# Designing a Minibinder Against an SRPBCC Domain

A methionine, long, flexible and sulfur-bearing, sits on a strand just past a loop proline in our target, an SRPBCC domain-containing protein from unclassified Acidobacteriota.

Target sequence: MRRTQPEPDERFEQNIVIAATPATVFECFFRPEALRAWWQVVRSVTTPVALGVYAVEWAPTPYRDDVLGTLGGVFHGTVVEVRPGHQFLVADAYWVPPQGEPIGPMVFEVTCRPDPEGCRLHVRQDGYEPSPRWRRYYAVTARGWQVSLIALKRYAEDSGS

Starting minibinder, 63 residues: MKIKFSEFYPSILKRIRRFIEENGIEDPEDIERYVKVVFRFVKKNNREPTDEEFEFLYRLLFE

Structure prediction before any mutation:
């Protein structure tokens, strides 16, 4: 659908090429040891089936964001699509900060496609609204993804080497 | 009109769970097939299915 005027970006998207198989990269979003290593997840329940739980938890930060408060907490939702080794989509997703109101609902999708150099990973996260709290969450999340995808690349490439 | 998938996915999930319960769909493979077909419909049509469309998708898979 086309628009007659621009609107603010209401979602995060990023692609990155990782020198590992699509299946290897896909598994990094579900294996607890991988989640701990690349994403610093301290606890997780990740069930790669339709209507399965997708939940990851980070330790509370010693630092507070001026708008969001203490960072860390839980991101959770429901798996609604899964193609093992290739793609999954989580919907009805919320970030539950250590203190304060949840942020959501969101959609989170990961796609792992074959690439001549391994895997082209695409990450998408939707659900941002024009409000100060949502805009701050978007800024924090987008920066977090940029850093985390580099860590994922290093983890997956080192593990496959 | 702008459509945000994140806004109606919670409603669709609630309706899927209700339909599964009401029709006694217990086999995990059948649940996955139904969920997949419903969300494929949503992605193609960019809207929630009607109650009649939920029923139609069920009949398409299991009849």

Every structure and outcome here comes from prediction rather than experiment. Each round makes substitutions in the template, the best binder so far.

## Round 1: Y9F, L13H, V35K

Q: If we make Y9F, L13H and V35K, does predicted binding suffer?

A: Yes. The substitutions remove a hydroxyl and put polar groups in place of hydrophobic ones on helices 1 and 2. Neither design docks convincingly, so contacts cannot explain the drop. We keep the start.

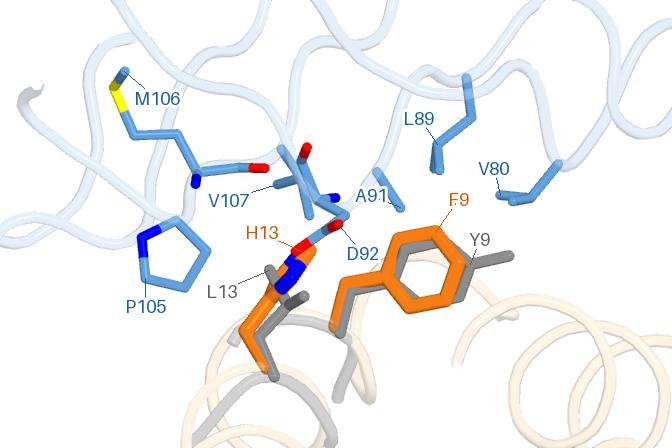
L13H and Y9F near target Val80 and Ala91, with the old binder laid onto the new pose (old side chains gray, new orange, target residues blue). In every panel, a dashed line is a polar contact in that particular model; some don't hold up in repeat predictions, and the text doesn't count them.

## Round 2: S6P, P10K, I31Q

Q: Which has tighter predicted binding, the S6P, P10K, I31Q variant or the template?

A: The variant, by far, and it becomes the template. A credible pose appears. On helix 1, Pro6 nestles against target Pro105, Met106, Val107, Asp126 and Gly127. The binder's Lys10 lies along target Pro105, forms a salt bridge with Asp92 and hydrogen-bonds to Tyr94. On helix 2, Gln31 only grazes target Leu51. Removing a mid-helix proline may also help, but the three changes share the credit.

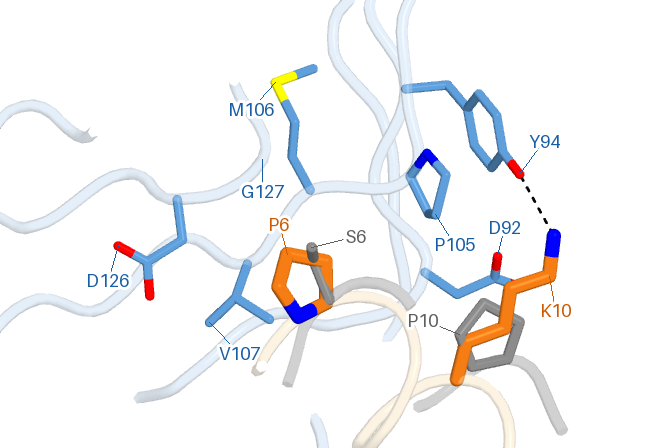
S6P and P10K with target Asp92, Tyr94, Pro105 and Met106.

## Round 3: Q31N, K43D

Q: True or false: Q31N and K43D cost predicted binding.

A: True, and heavily; the pose becomes uncertain. The binder's Lys43, on helix 2, forms a salt bridge with target Glu81, which aspartate would probably repel. Shortening binder Gln31 affects only a marginal contact.

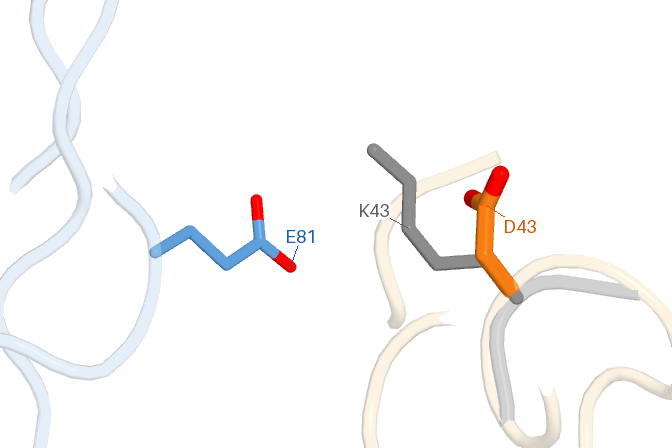
K43D beside target Glu81, with the variant laid onto the earlier pose.

## Round 4: L13I, V35R

Q: Would L13I and V35R hurt predicted binding?

A: Yes, badly, leaving no reliable pose. In the template, Leu13 rests on target Thr78 and Val80, and binder Val35 on target Ala50 and Leu51. Isoleucine stays hydrophobic, whereas arginine brings bulk and charge to a nonpolar patch, making it the likelier culprit.

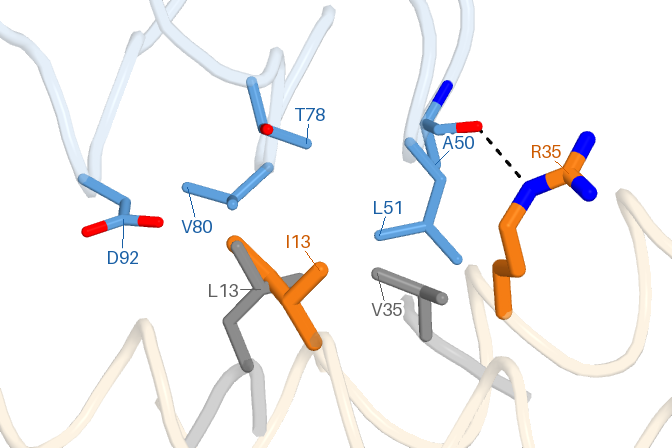
L13I and V35R with target Ala50, Leu51, Thr78 and Val80.

## Round 5: E7R, K10E, I20T

Q: Compare the E7R, K10E, I20T variant with the template: which is predicted to bind more tightly?

A: The template, by a wide margin; the variant finds no dependable placement. E7R removes an acid near target Glu129, and I20T alters a faint contact with target Leu51. K10E turns the partner of target Asp92 into a like charge, plausibly the main harm.

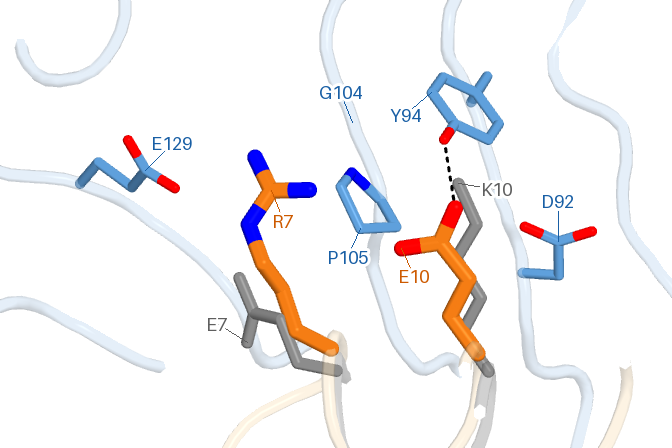
K10E and E7R with target Asp92, Tyr94, Pro105 and Glu129.

## Round 6: Y9F, Q31Y

Q: True or false: Y9F and Q31Y weaken modelled binding.

A: True, greatly, and docking becomes unclear. The binder's Tyr9 sets its ring against target Val80, Leu89, Ala91 and Val107 and hydrogen-bonds to Glu81. Phenylalanine cannot make that bond, though added bulk at binder position 31, near target Leu51, could also be responsible.

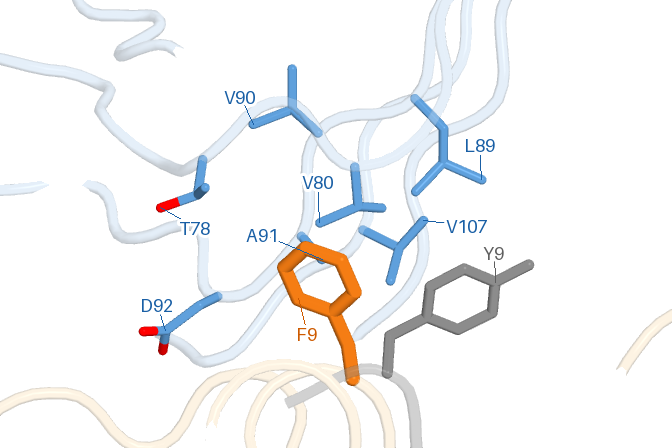
Y9F among target Val80, Leu89, Ala91 and Val107, with the variant laid onto the earlier pose.

## Round 7: P6I, Y9F

Q: If we make P6I and Y9F, does predicted binding suffer?

A: Yes, severely, with no trustworthy pose. The hydroxyl goes again, and branched isoleucine may fit poorly where the binder's compact proline meets target Pro105 through Val107. We cannot separate the effects.

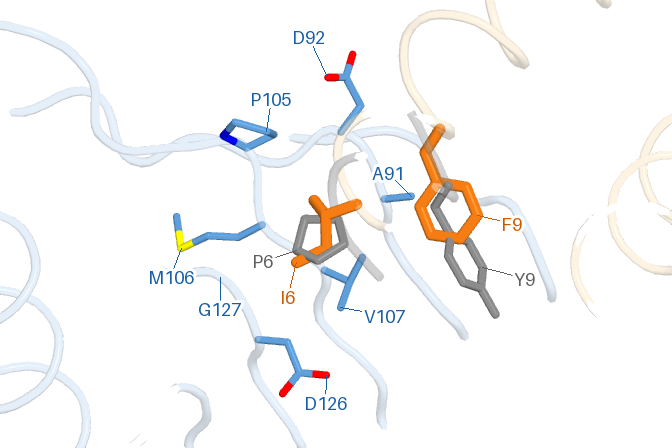
P6I and Y9F with target Ala91, Pro105, Met106 and Val107.

## Round 8: Y9E, Q31R, K43F

Q: Which does prediction favor, the Y9E, Q31R, K43F variant or the template?

A: The template, overwhelmingly; the variant's placement is unresolved. Y9E offers an acid to the target's hydrophobic strand residues, and K43F removes the charge that pairs with target Glu81. Either could hurt, as could the long arginine near target Leu51.

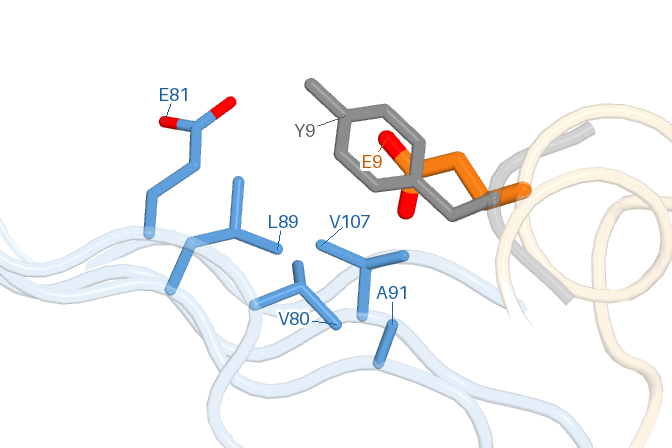
Y9E near target Val80, Glu81 and Leu89, with the variant laid onto the earlier pose.

## Round 9: V35A, K36R, K43L

Q: True or false: V35A, K36R and K43L reduce predicted binding.

A: True, sharply, although the binder still docks. Its Ala35 keeps target Leu51 but loses Ala50, and position 36 trades a glancing contact with target Val82 for one with Ala50. Binder Leu43 touches target Glu81 without a salt bridge, a loss that may outweigh the contacts gained elsewhere.

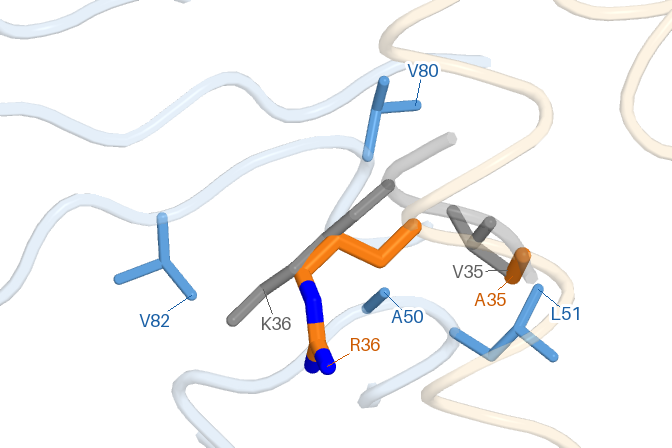
V35A and K36R with target Ala50, Leu51, Val80 and Val82.

## Round 10: E7D, R17N, E32H

Q: Would E7D, R17N and E32H harm predicted binding?

A: Yes, greatly. The binder's shorter Asp7 scarcely reaches target Pro105, and its Asn17 loses arginine's hydrogen bond to target Thr78. On helix 2, His32 adds contact with target Val49 and a hydrogen bond to the Ala50 backbone, apparently too little compensation.

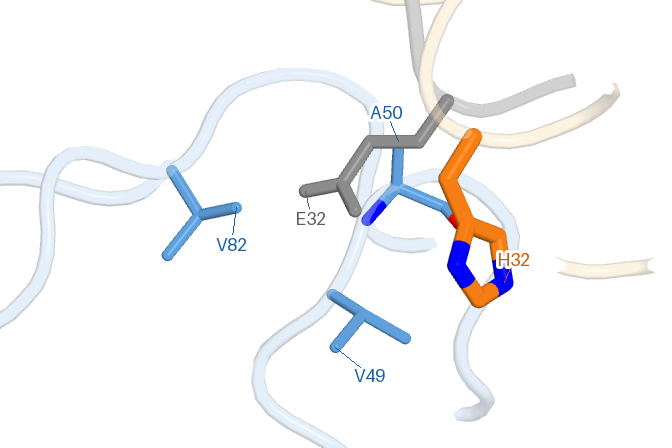
E32H with target Val49, Ala50 and Val82.

## Round 11: F5E, E7R, N45E

Q: Compare the F5E, E7R, N45E variant with the template: which has tighter modelled binding?

A: The variant, our new template. Its Arg7 keeps contact with target Pro105 and replaces a like-charge encounter with a salt bridge to target Glu129, a plausible source of the gain. Binder Phe5 only skims the target, and neither Glu5 nor Glu45 makes a lasting contact. E7R also appears in round 5, where its companions probably mask any benefit.

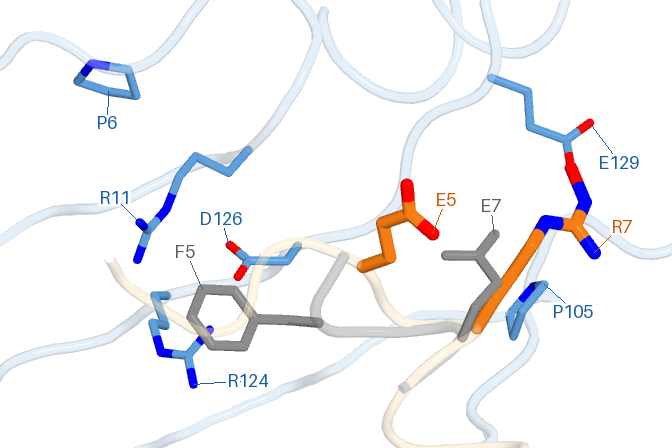
F5E and E7R with target Pro105, Arg124, Asp126 and Glu129.

## Round 12: R7L, L13I

Q: True or false: R7L and L13I cost predicted binding.

A: False; it improves, and both carry forward. The binder's Leu7 still meets target Pro105, so the Glu129 salt bridge appears dispensable. Binder Ile13 keeps target Val80 and exchanges Thr78 for Ala91. The pose also shifts, and the two chains' N-termini gain contacts, including a backbone hydrogen bond, so the benefit may not be local. L13I's presence here strengthens our suspicion of V35R in round 4.

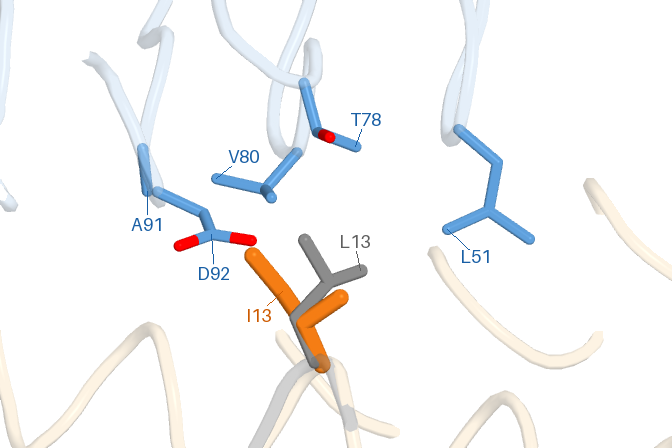
L13I with target Thr78, Val80 and Ala91.

## Round 13: P6S, Y9E, I13L

Q: If we make P6S, Y9E and I13L, does predicted binding suffer?

A: Yes, drastically, and no clear pose survives. Leucine has served at binder position 13 before. The likelier losses are the proline against target Met106 and the tyrosine, which covers target Val80, Leu89 and Ala91 and now hydrogen-bonds to Arg3.

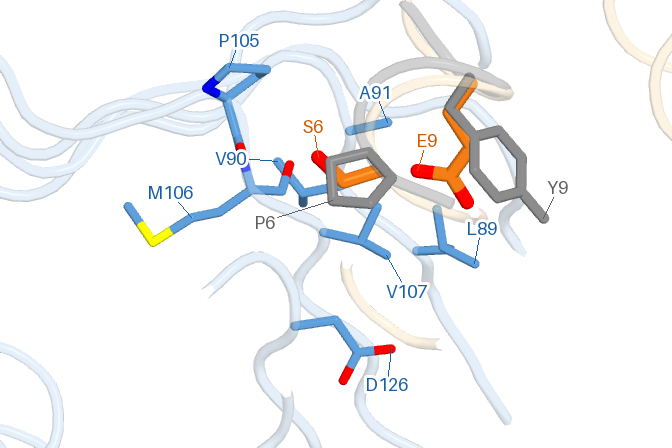
P6S and Y9E near target Leu89, Ala91 and Met106, with the variant laid onto the earlier pose.

## Round 14: F8Y, Y9K, R17K

Q: Which is expected to bind more tightly, the F8Y, Y9K, R17K variant or the template?

A: The template, by far; the variant cannot be placed with confidence. F8Y adds a hydroxyl beside target Arg3, and R17K alters light contacts with target Leu51 and Thr78. Y9K seems most damaging, since the hydrophobic patch probably welcomes a positive charge no more than a negative one.

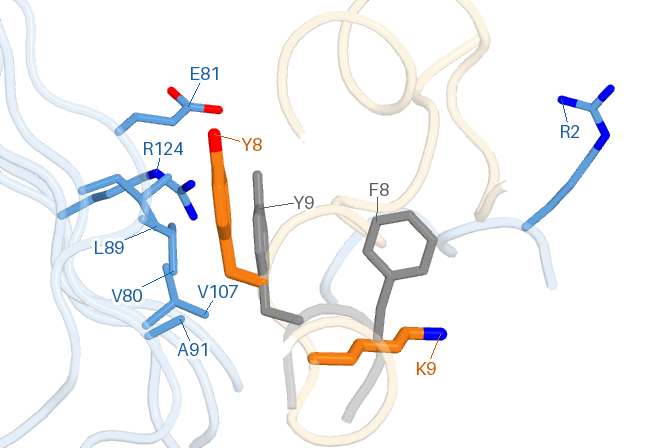
F8Y and Y9K near target Arg2, Val80 and Leu89, with the variant laid onto the earlier pose.

## Round 15: I3L, V35A

Q: True or false: I3L and V35A sacrifice predicted binding.

A: False; it strengthens, and both join the template. Binder position 3, in a loop, gives up its backbone hydrogen bonds to target Arg2 and Thr4, and other N-terminal contacts go too. The binder's Ala35 keeps only target Leu51, but its Ile16 now reaches Leu51 as well, and its Phe39 reaches both Ala50 and Leu51. Perhaps alanine makes room for them. Round 9's decline may therefore stem from V35A's companions.

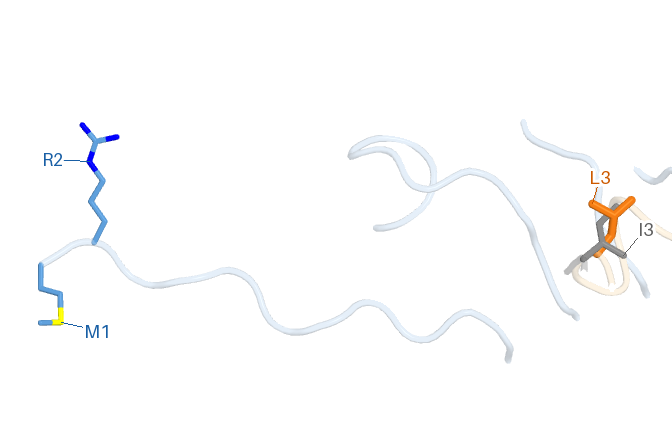
I3L with target Met1 and Arg2.

## Round 16: P6L, I16L, F39K

Q: Would P6L, I16L and F39K weaken predicted binding?

A: Yes, greatly, and the pose shifts. The binder's Leu6 trades target Val107 for Tyr128, while its Leu16 retains target Leu51. Binder Lys39 forms a salt bridge with target Glu81 but abandons phenylalanine's contacts with Ala50, Leu51 and Val80. Binder Glu5 also loses a salt bridge it has acquired with target Arg124. The new charge pair seemingly cannot repay these losses.

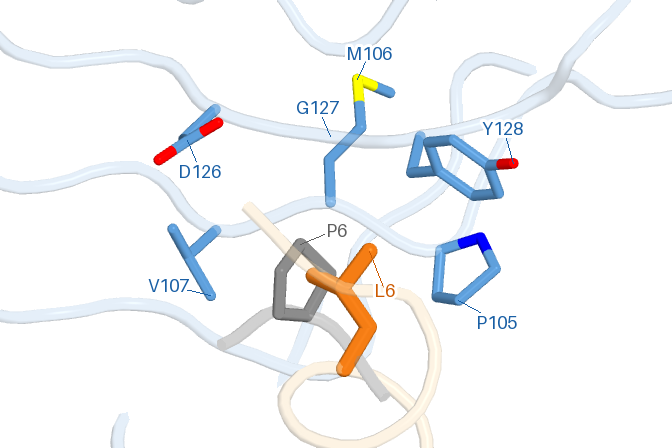
P6L with target Pro105, Met106, Val107 and Tyr128.

## What this target wants

The best design is round 15's, with a confidently modelled interface and far better predicted binding than the start.

Final sequence: MKLKEPLFYKSIIKRIRRFIEENGIEDPEDQERYAKVVFRFVKKENREPTDEEFEFLYRLLFE

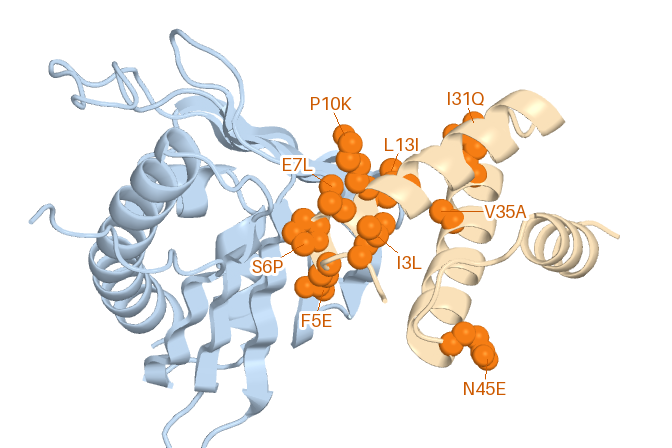
The final complex, target pale blue and binder pale orange, with side chains that differ from the start as orange spheres.

On helix 1, the predictions favor compact Pro6 against target Pro105 through Val107, with binder Leu7 alongside. They favor aromatic Tyr9 over target Val80, Leu89 and Ala91, and hydrophobic binder residues at 13 and 16, facing target Ala91 and Leu51. On helix 2, they favor small Ala35 and aromatic Phe39 around target Leu51.

Polar partners complete the modelled interface: binder Lys10 with target Asp92 and Tyr94, binder Lys43 with target Glu81, and binder Arg17 with target Thr78. The binder's Lys4 and Glu5 pair with target Glu10 and Arg124.

Because substitutions always come in groups, these preferences are inferences. The predictions argue against charges at binder positions 9, 35 and 39, against removing the positive charge at 10 or 43, and against replacing the binder's Pro6 or Tyr9.